Biochemist: The target is a putative flavin-nucleotide-binding protein of the pyridoxine 5'-phosphate oxidase superfamily, from Actinokineospora: MSTDQYPTDLLRLGFAEPPPATPPEDRPREPVRPRQPVLDRLTTPMVELITRMDRAFLATADADGECDFALCAGPPGFVHVLDDRRLACALLDQAPRLATLAANPRISVVLVDGRRGLHVNGHAGVVDDTWLRAAHPCLPPRFAGSRWVVVLVDEAYLHAGPFAG

The starting design is a 68-residue minibinder: MEEELWRIFEIIRDAGMRILEEYMESRRKRKGGDDEDDEEIERLLRRFEEKLDRKMPEYAPVFLEFDR

In silico complex, binder last:
Amino acid sequence: MSTDQYPTDLLRLGFAEPPPATPPEDRPREPVRPRQPVLDRLTTPMVELITRMDRAFLATADADGECDFALCAGPPGFVHVLDDRRLACALLDQAPRLATLAANPRISVVLVDGRRGLHVNGHAGVVDDTWLRAAHPCLPPRFAGSRWVVVLVDEAYLHAGPFAG
Amino acid sequence: MEEELWRIFEIIRDAGMRILEEYMESRRKRKGGDDEDDEEIERLLRRFEEKLDRKMPEYAPVFLEFDR
């Protein structure tokens, strides 16, 4: 059982109720459903993939439902796994603003390496390095002084495709 | 190359759809559901797709890695 090291309200947004039924008449949405299981935690292969990545997309929405996305980049390790239900992404050069998280904390982190895609969906907040490093002393020192978006993982799954190697 | 861009587009589009589904569920809990919810999701998704089309050429060099 992981300990809660962040503001309680961020971590208490979890829920147990299953989602409702699918939409009825929309045909244009038939495409890809992930064939891989949707998990509520990060597996060892997911952690290995995350740790190797030097880029990620972050998708968010504002209070009116307007979605946006941005590319985050950094040296491998800039997305750091805190445990199997939490990750932190250093907000480095060209970092997206993420100001909408205050009103809508939902985020999707998408990692694509040309052959595989990993979706990590959850709820997030931005914290200062000093605060996060006090709770997690193992954070890589090369990112000292950055800000971090910390994601509490609700769902994680690999995007299925014929190019898996 | 075009196949890789198409796949990235679909992956990010799916991410946006998940966020929109959660947004609409939250909104429904406050106001009660309406027939307009499906149309609202479609409009928001289309606006996101337009944003993808506009921004993906800026990201294509990063993902396609021109040496390959």

Where does it sit?

Structural biologist: Two helices lie across a site built largely of strands. Helix 1 reaches from the target's H119 and H159 to its R106 and D64, while helix 2 follows target residues 65 to 71 and meets the target's F57 and R55. Every structure and verdict here is predicted, and none is measured.

Biochemist: What happens with K51L and K55W in the binder?

Structural biologist: The calculation strongly disfavors the pair. In the parent, these helix 2 lysines hydrogen-bond to the target backbone at C67 and F69, and K55 forms a salt bridge with the target's D68. Hydrophobic replacements probably leave that polar edge unsatisfied, though the edited design cannot be placed reliably enough to read its contacts.

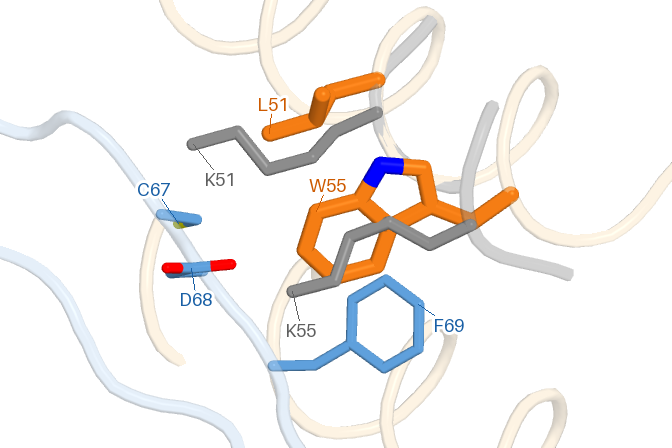
K51L and K55W, laid onto the parent's pose, beside target C67, D68 and F69, with old side chains gray, new ones orange and target residues blue. The close-ups each come from a single predicted structure, whose polar contacts are dashed; only those that persist from model to model count as bonds in the text.

Biochemist: And R18W with I19V?

Structural biologist: This design is favored and becomes the parent. On helix 1, R18 has a salt bridge to the target's E155. Tryptophan keeps a hydrogen bond there and spreads over the target's R106, N121 and G122. V19 stays against the target's A59, T60, I107 and S108, exchanging C67 for A61. A broad ring beside a smaller branched residue may fit more snugly, but the two share the credit.

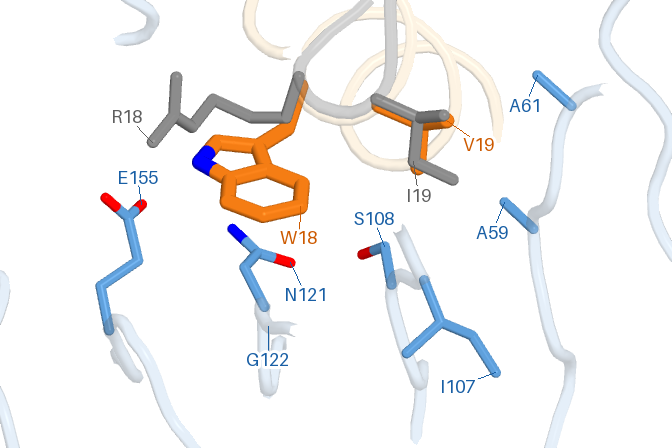
R18W and I19V among target A59, A61, I107, S108, N121, G122 and E155.

Biochemist: What about Y59A with F63Y?

Structural biologist: It is heavily disfavored. On helix 2, Y59 covers the target's F57, F69 and L71, a greasy patch that alanine leaves here. Y63 keeps the phenylalanine's contact with target F57 and adds L71 and R55, but the binder moves. Either edit could be responsible.

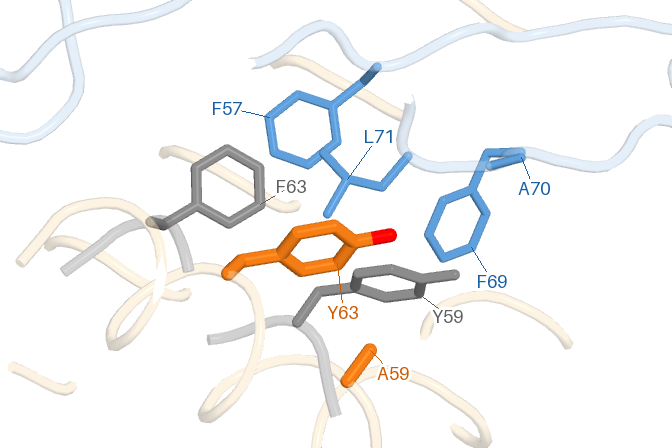
Y59A and F63Y near target F57, F69 and L71.

Biochemist: How do L45E and V62L fare?

Structural biologist: The calculation sees little difference, so the parent stays. On helix 2, glutamate gives up L45's contact with the target's R29. L62 retains the backbone hydrogen bond to target R55 and leans on F57 and L71. The binder repositions and loses contacts with target D68, so gains and losses may cancel.

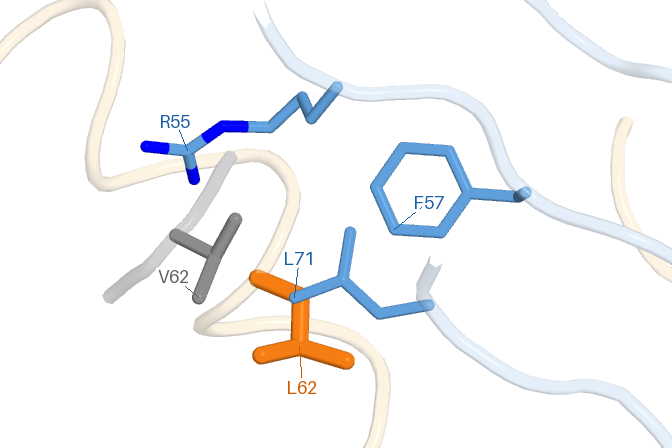
V62L beside target R55, F57 and L71.

Biochemist: And Y23F with F66L?

Structural biologist: The calculation favors them, and both are carried forward. On helix 1, F23 gives up tyrosine's hydrogen bond to the target's A63 backbone, but keeps its neighbors and adds the target's N104 and R106. Near the end of helix 2, L66 retains the phenylalanine's contacts with target D113 and F163, reaches V112 and forms a backbone hydrogen bond with G114. Both ends may seat more closely, though neither edit is isolated.

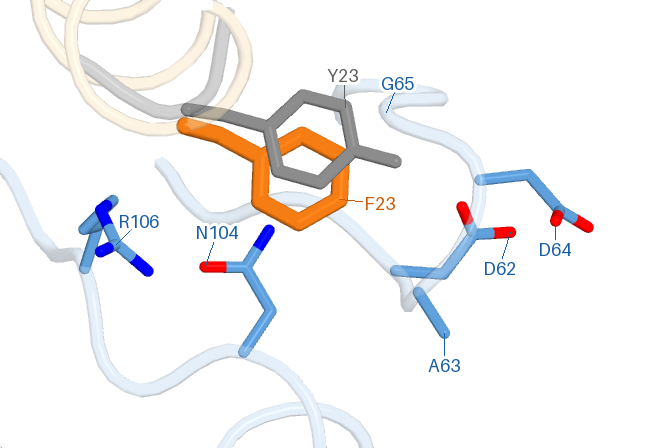
Y23F beside target A63, D64, G65, N104 and R106.

Biochemist: What do E22D and E25R do?

Structural biologist: They are disfavored. On helix 1, D22 gains a salt bridge to the target's R106 but loses E22's backbone hydrogen bond to it, and the binder's S26 lets go of that arginine too. Position 25, previously clear of the target, now brings a positive charge near R106, and repulsion may outweigh the new bridge.

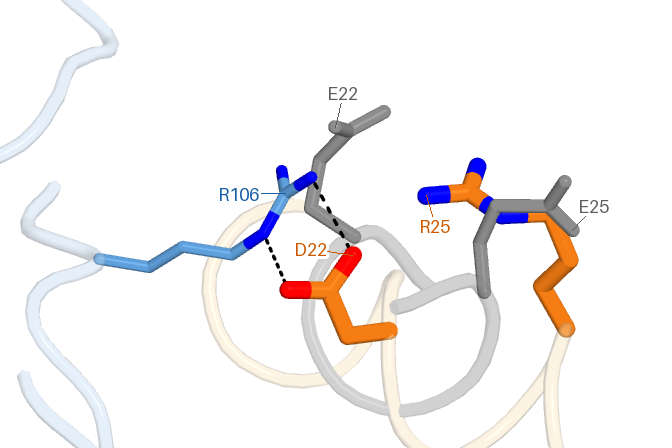
E22D and E25R around target R106.

Biochemist: Suppose the edits are R7L and E65D?

Structural biologist: That design is disfavored by the calculation. R7, early in helix 1, hydrogen-bonds to the target's P162 backbone, whereas leucine only grazes the target's H159. On helix 2, D65 meets target G114 and lacks E65's salt bridge to target R55. The binder moves, plausibly because two polar anchors disappear together.

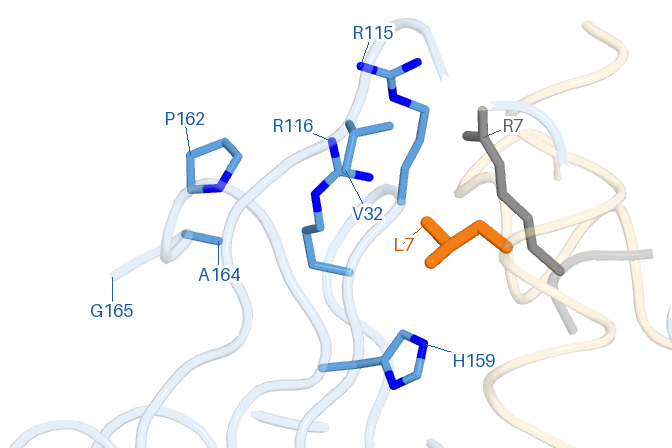
R7L near target R115, R116, H159 and P162.

Biochemist: What about F63Y with L66Y?

Structural biologist: The pair is disfavored. Y63 holds the target's F57 and adds R55 and V112. Y66, however, leaves leucine's place against target V112, D113 and F163, loses the G114 hydrogen bond and merely brushes R55. The binder's E65 also loses its salt bridge. Tyrosine may fit poorly at 66, though Y63 could contribute.

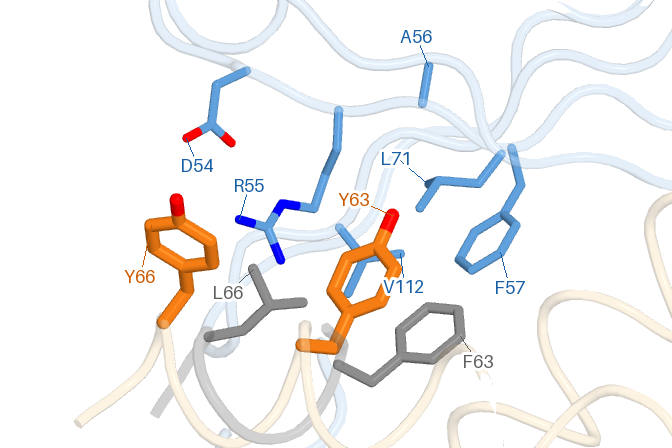
F63Y and L66Y near target R55, F57, L71 and V112, with the parent laid onto the new pose.

Biochemist: And E4L with D14E?

Structural biologist: The calculation comes down hard against them. Locally, both helix 1 edits add something: L4 extends E4's contact with target F163 to P162, and E14 hydrogen-bonds to target Y157, which aspartate hardly reaches. But the binder's I11 comes away from target V112 and H119, which may matter more.

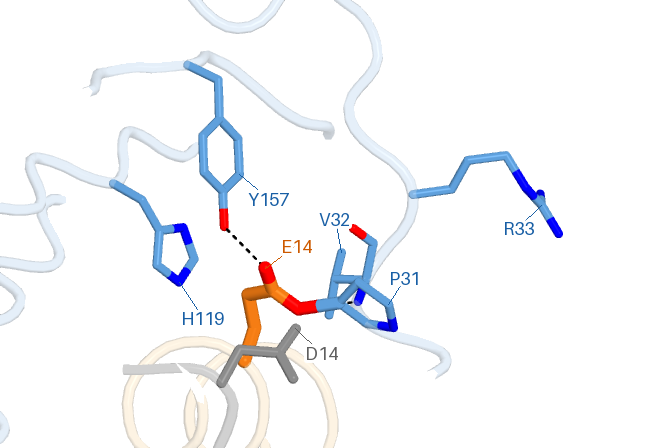
D14E near target R33, H119 and Y157.

Biochemist: How does D14E go with K55G?

Structural biologist: It is disfavored. E14 again bonds to the target's Y157 and adds a salt bridge to its R33. Glycine forfeits all of K55's contacts with target D68 and F69, and tends to weaken helices. The binder's I11 and L66 also leave target V112, so the new bonds apparently fail to compensate.

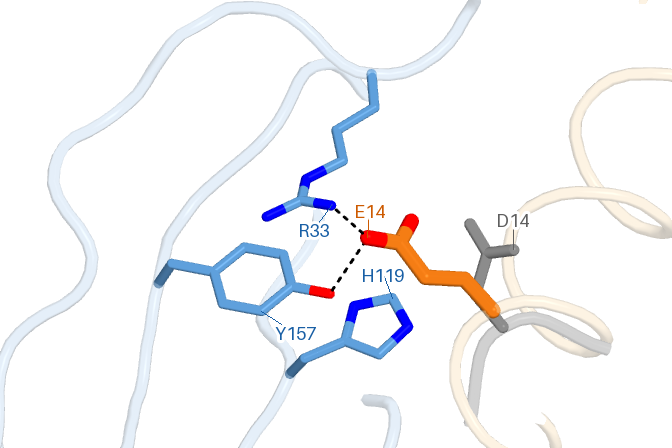
D14E beside target R33, H119 and Y157.

Biochemist: What comes of W18Y and L66R?

Structural biologist: The calculation disfavors this design. Y18 keeps tryptophan's neighbors and gains hydrogen bonds to the target's R106, G122 and D154. R66 retains only target D113, giving up V112, F163 and the G114 bond. A charged side chain probably suits that partly hydrophobic spot less well than leucine.

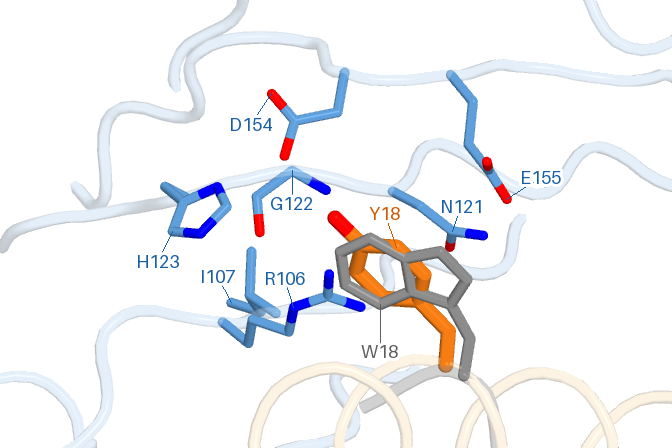
W18Y among target R106, I107, N121, G122, D154 and E155.

Biochemist: And E22W with R27H?

Structural biologist: They are strongly disfavored. W22 spreads across the target's A63, N104 and R106, but the hydrogen bonds from binder positions 22 and 26 to R106 vanish, and the binder's F23 leaves target N104. The bulky ring may crowd its neighbors. Position 27, also on helix 1, makes no lasting contact as either residue.

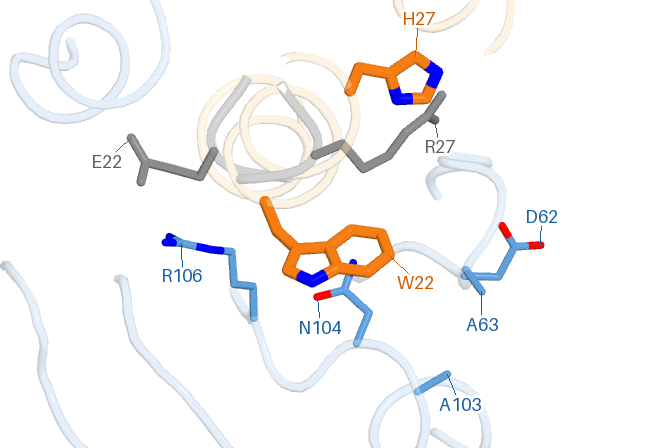
E22W and R27H near target A63, N104 and R106, with the parent laid onto the new pose.

Biochemist: What about V19Y and Y59F?

Structural biologist: This pair is disfavored by a wide margin. F59 keeps all three of tyrosine's hydrophobic partners. Y19 gains hydrogen bonds to the target's N104 and R106, but loses valine's contacts with target A59 and S108, while the binder's I11 and W18 shed contacts. I suspect the ring is too large and props up helix 1.

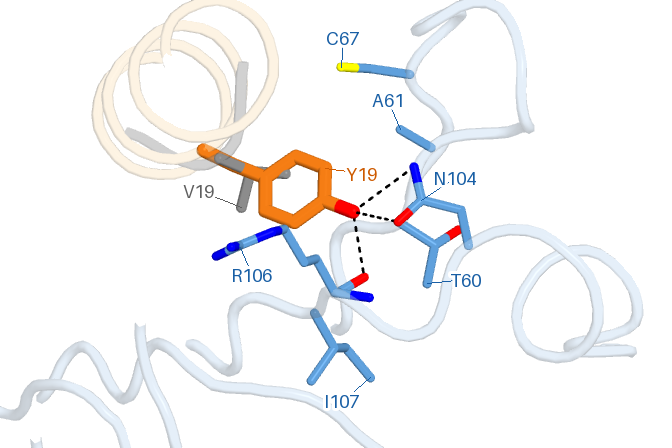
V19Y among target T60, A61, N104, R106 and I107, with the parent laid onto the new pose.

Biochemist: How does R7F fare with D14E?

Structural biologist: It is disfavored. F7 lies along target residues 159 to 162 without arginine's hydrogen bond, and E14 bonds to the target's R35 and Y157. The binder shifts, losing backbone hydrogen bonds from its I11 and E22. The added contacts seem to come at the expense of helix 1's seating.

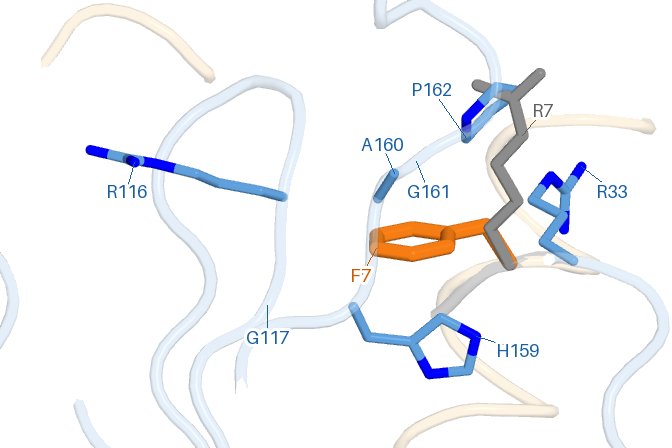
R7F beside target H159, A160, G161 and P162, with the parent laid onto the new pose.

Biochemist: And I11L with L66S?

Structural biologist: The calculation disfavors them. On helix 1, L11 keeps isoleucine's contacts with the target's H119 and H159 but misses V112. Small, polar S66 abandons leucine's contacts and just skims target R55. Both edits uncover target V112, a plausible cost.

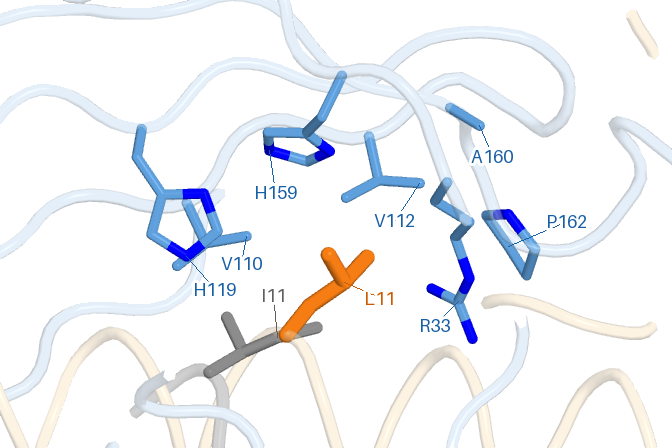
I11L among target V110, V112, H119 and H159.

Biochemist: What if I11L comes with L52W?

Structural biologist: Then the design is sharply disfavored. L11 again misses the target's V112. On helix 2, W52 rests against target F69 just as leucine does, and the binder's E65 loses its salt bridge to target R55. Tryptophan might strain the helix pair, but the contacts don't explain so large a drop.

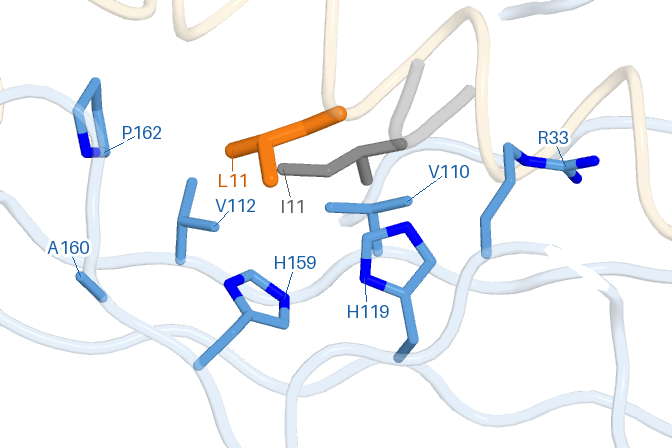
I11L near target V112, H119, H159 and P162.

Biochemist: What about R7F together with W18Y?

Structural biologist: The calculation strongly disfavors that combination. Both rings make more contacts than the residues they replace, with F7 reaching the target's R115 and R116, and Y18 bonding to its R106, G122 and D154. Yet R7's hydrogen bond is gone, the binder moves, and its I8 and I12 leave target P162 and F69, respectively. Local gains may again be unseating the helix.

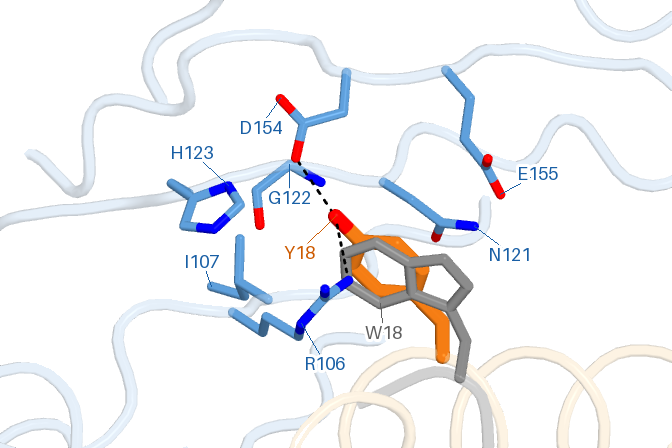
W18Y beside target R106, N121, G122, D154 and E155.

Biochemist: And L20I with Y59A?

Structural biologist: The calculation is about indifferent, and the parent stays. On helix 1, I20 settles against the target's C67, which leucine only skims. The binder's A59 keeps target F69 but loses F57 and L71. So the tyrosine is dispensable in this setting, and the earlier drop with Y59A may reflect F63Y or the different parent, unless I20 compensates here.

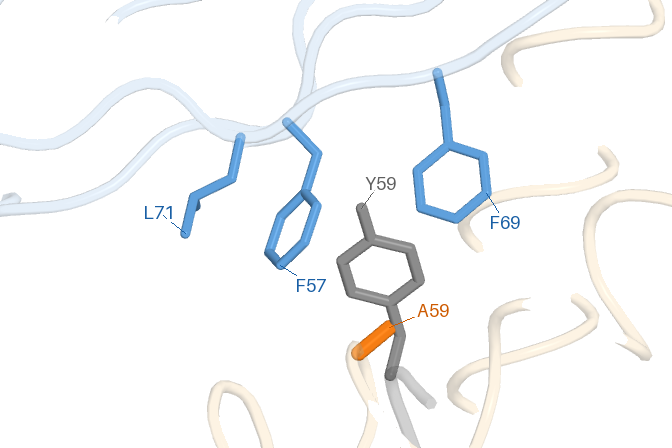
Y59A beside target F57, F69 and L71.

Biochemist: What do R7I and I11V give?

Structural biologist: A strongly disfavored design. I7 touches the target's P162 without arginine's hydrogen bond. The shorter V11 keeps target H119 and H159 but loses V112 and the backbone bond to H119. The binder slides, suggesting that these neighboring turns help position helix 1.

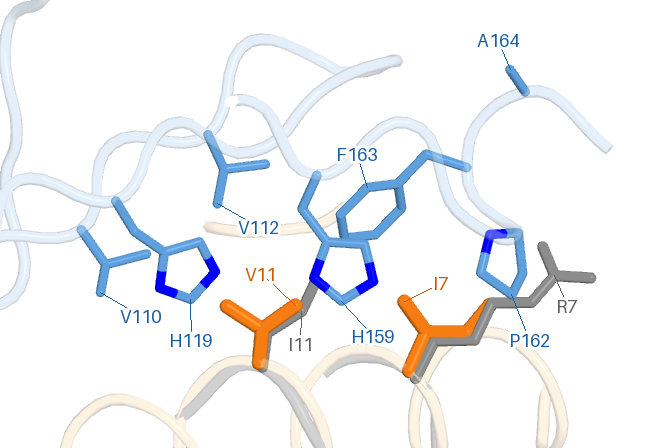
R7I and I11V near target V112, H119, H159 and P162.

Biochemist: Which design comes out best overall?

Structural biologist: The one carrying R18W, I19V, Y23F and F66L. It is favored over the start, and its predicted interface is confident. Its sequence is: MEEELWRIFEIIRDAGMWVLEEFMESRRKRKGGDDEDDEEIERLLRRFEEKLDRKMPEYAPVFLELDR

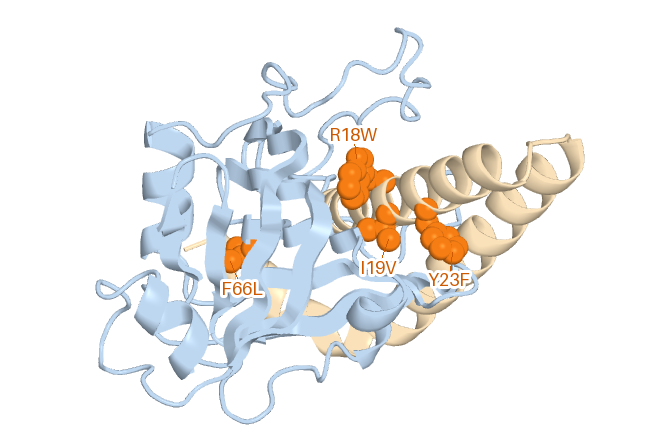
The final complex, with the target pale blue, the binder pale orange and side chains that differ from the start as orange spheres.

Biochemist: So what does this target want from a binder?

Structural biologist: Since the edits come in pairs, each preference is an inference. On helix 1, the predictions favor arginine at 7 for the target's P162 backbone, and isoleucine at 11 against its V112, H119 and H159. They favor tryptophan at 18 over target N121 and G122, a compact branched residue at 19, and glutamate at 22 with phenylalanine at 23 around target R106.

On helix 2, they favor lysines at 51 and 55 along the target's C67 to F69 edge, phenylalanine at 63 against its F57, glutamate at 65 for its R55, and leucine at 66 beside its V112 and F163. Binder positions 20, 45, 59 and 62 appear more forgiving.

The predictions argue against large rings at binder positions 19, 22 and 52, glutamate at 14, a hydrophobic residue at 7, and positive charge near target R106. Extra contacts at one position repeatedly fail to improve predicted binding when established ones are lost elsewhere.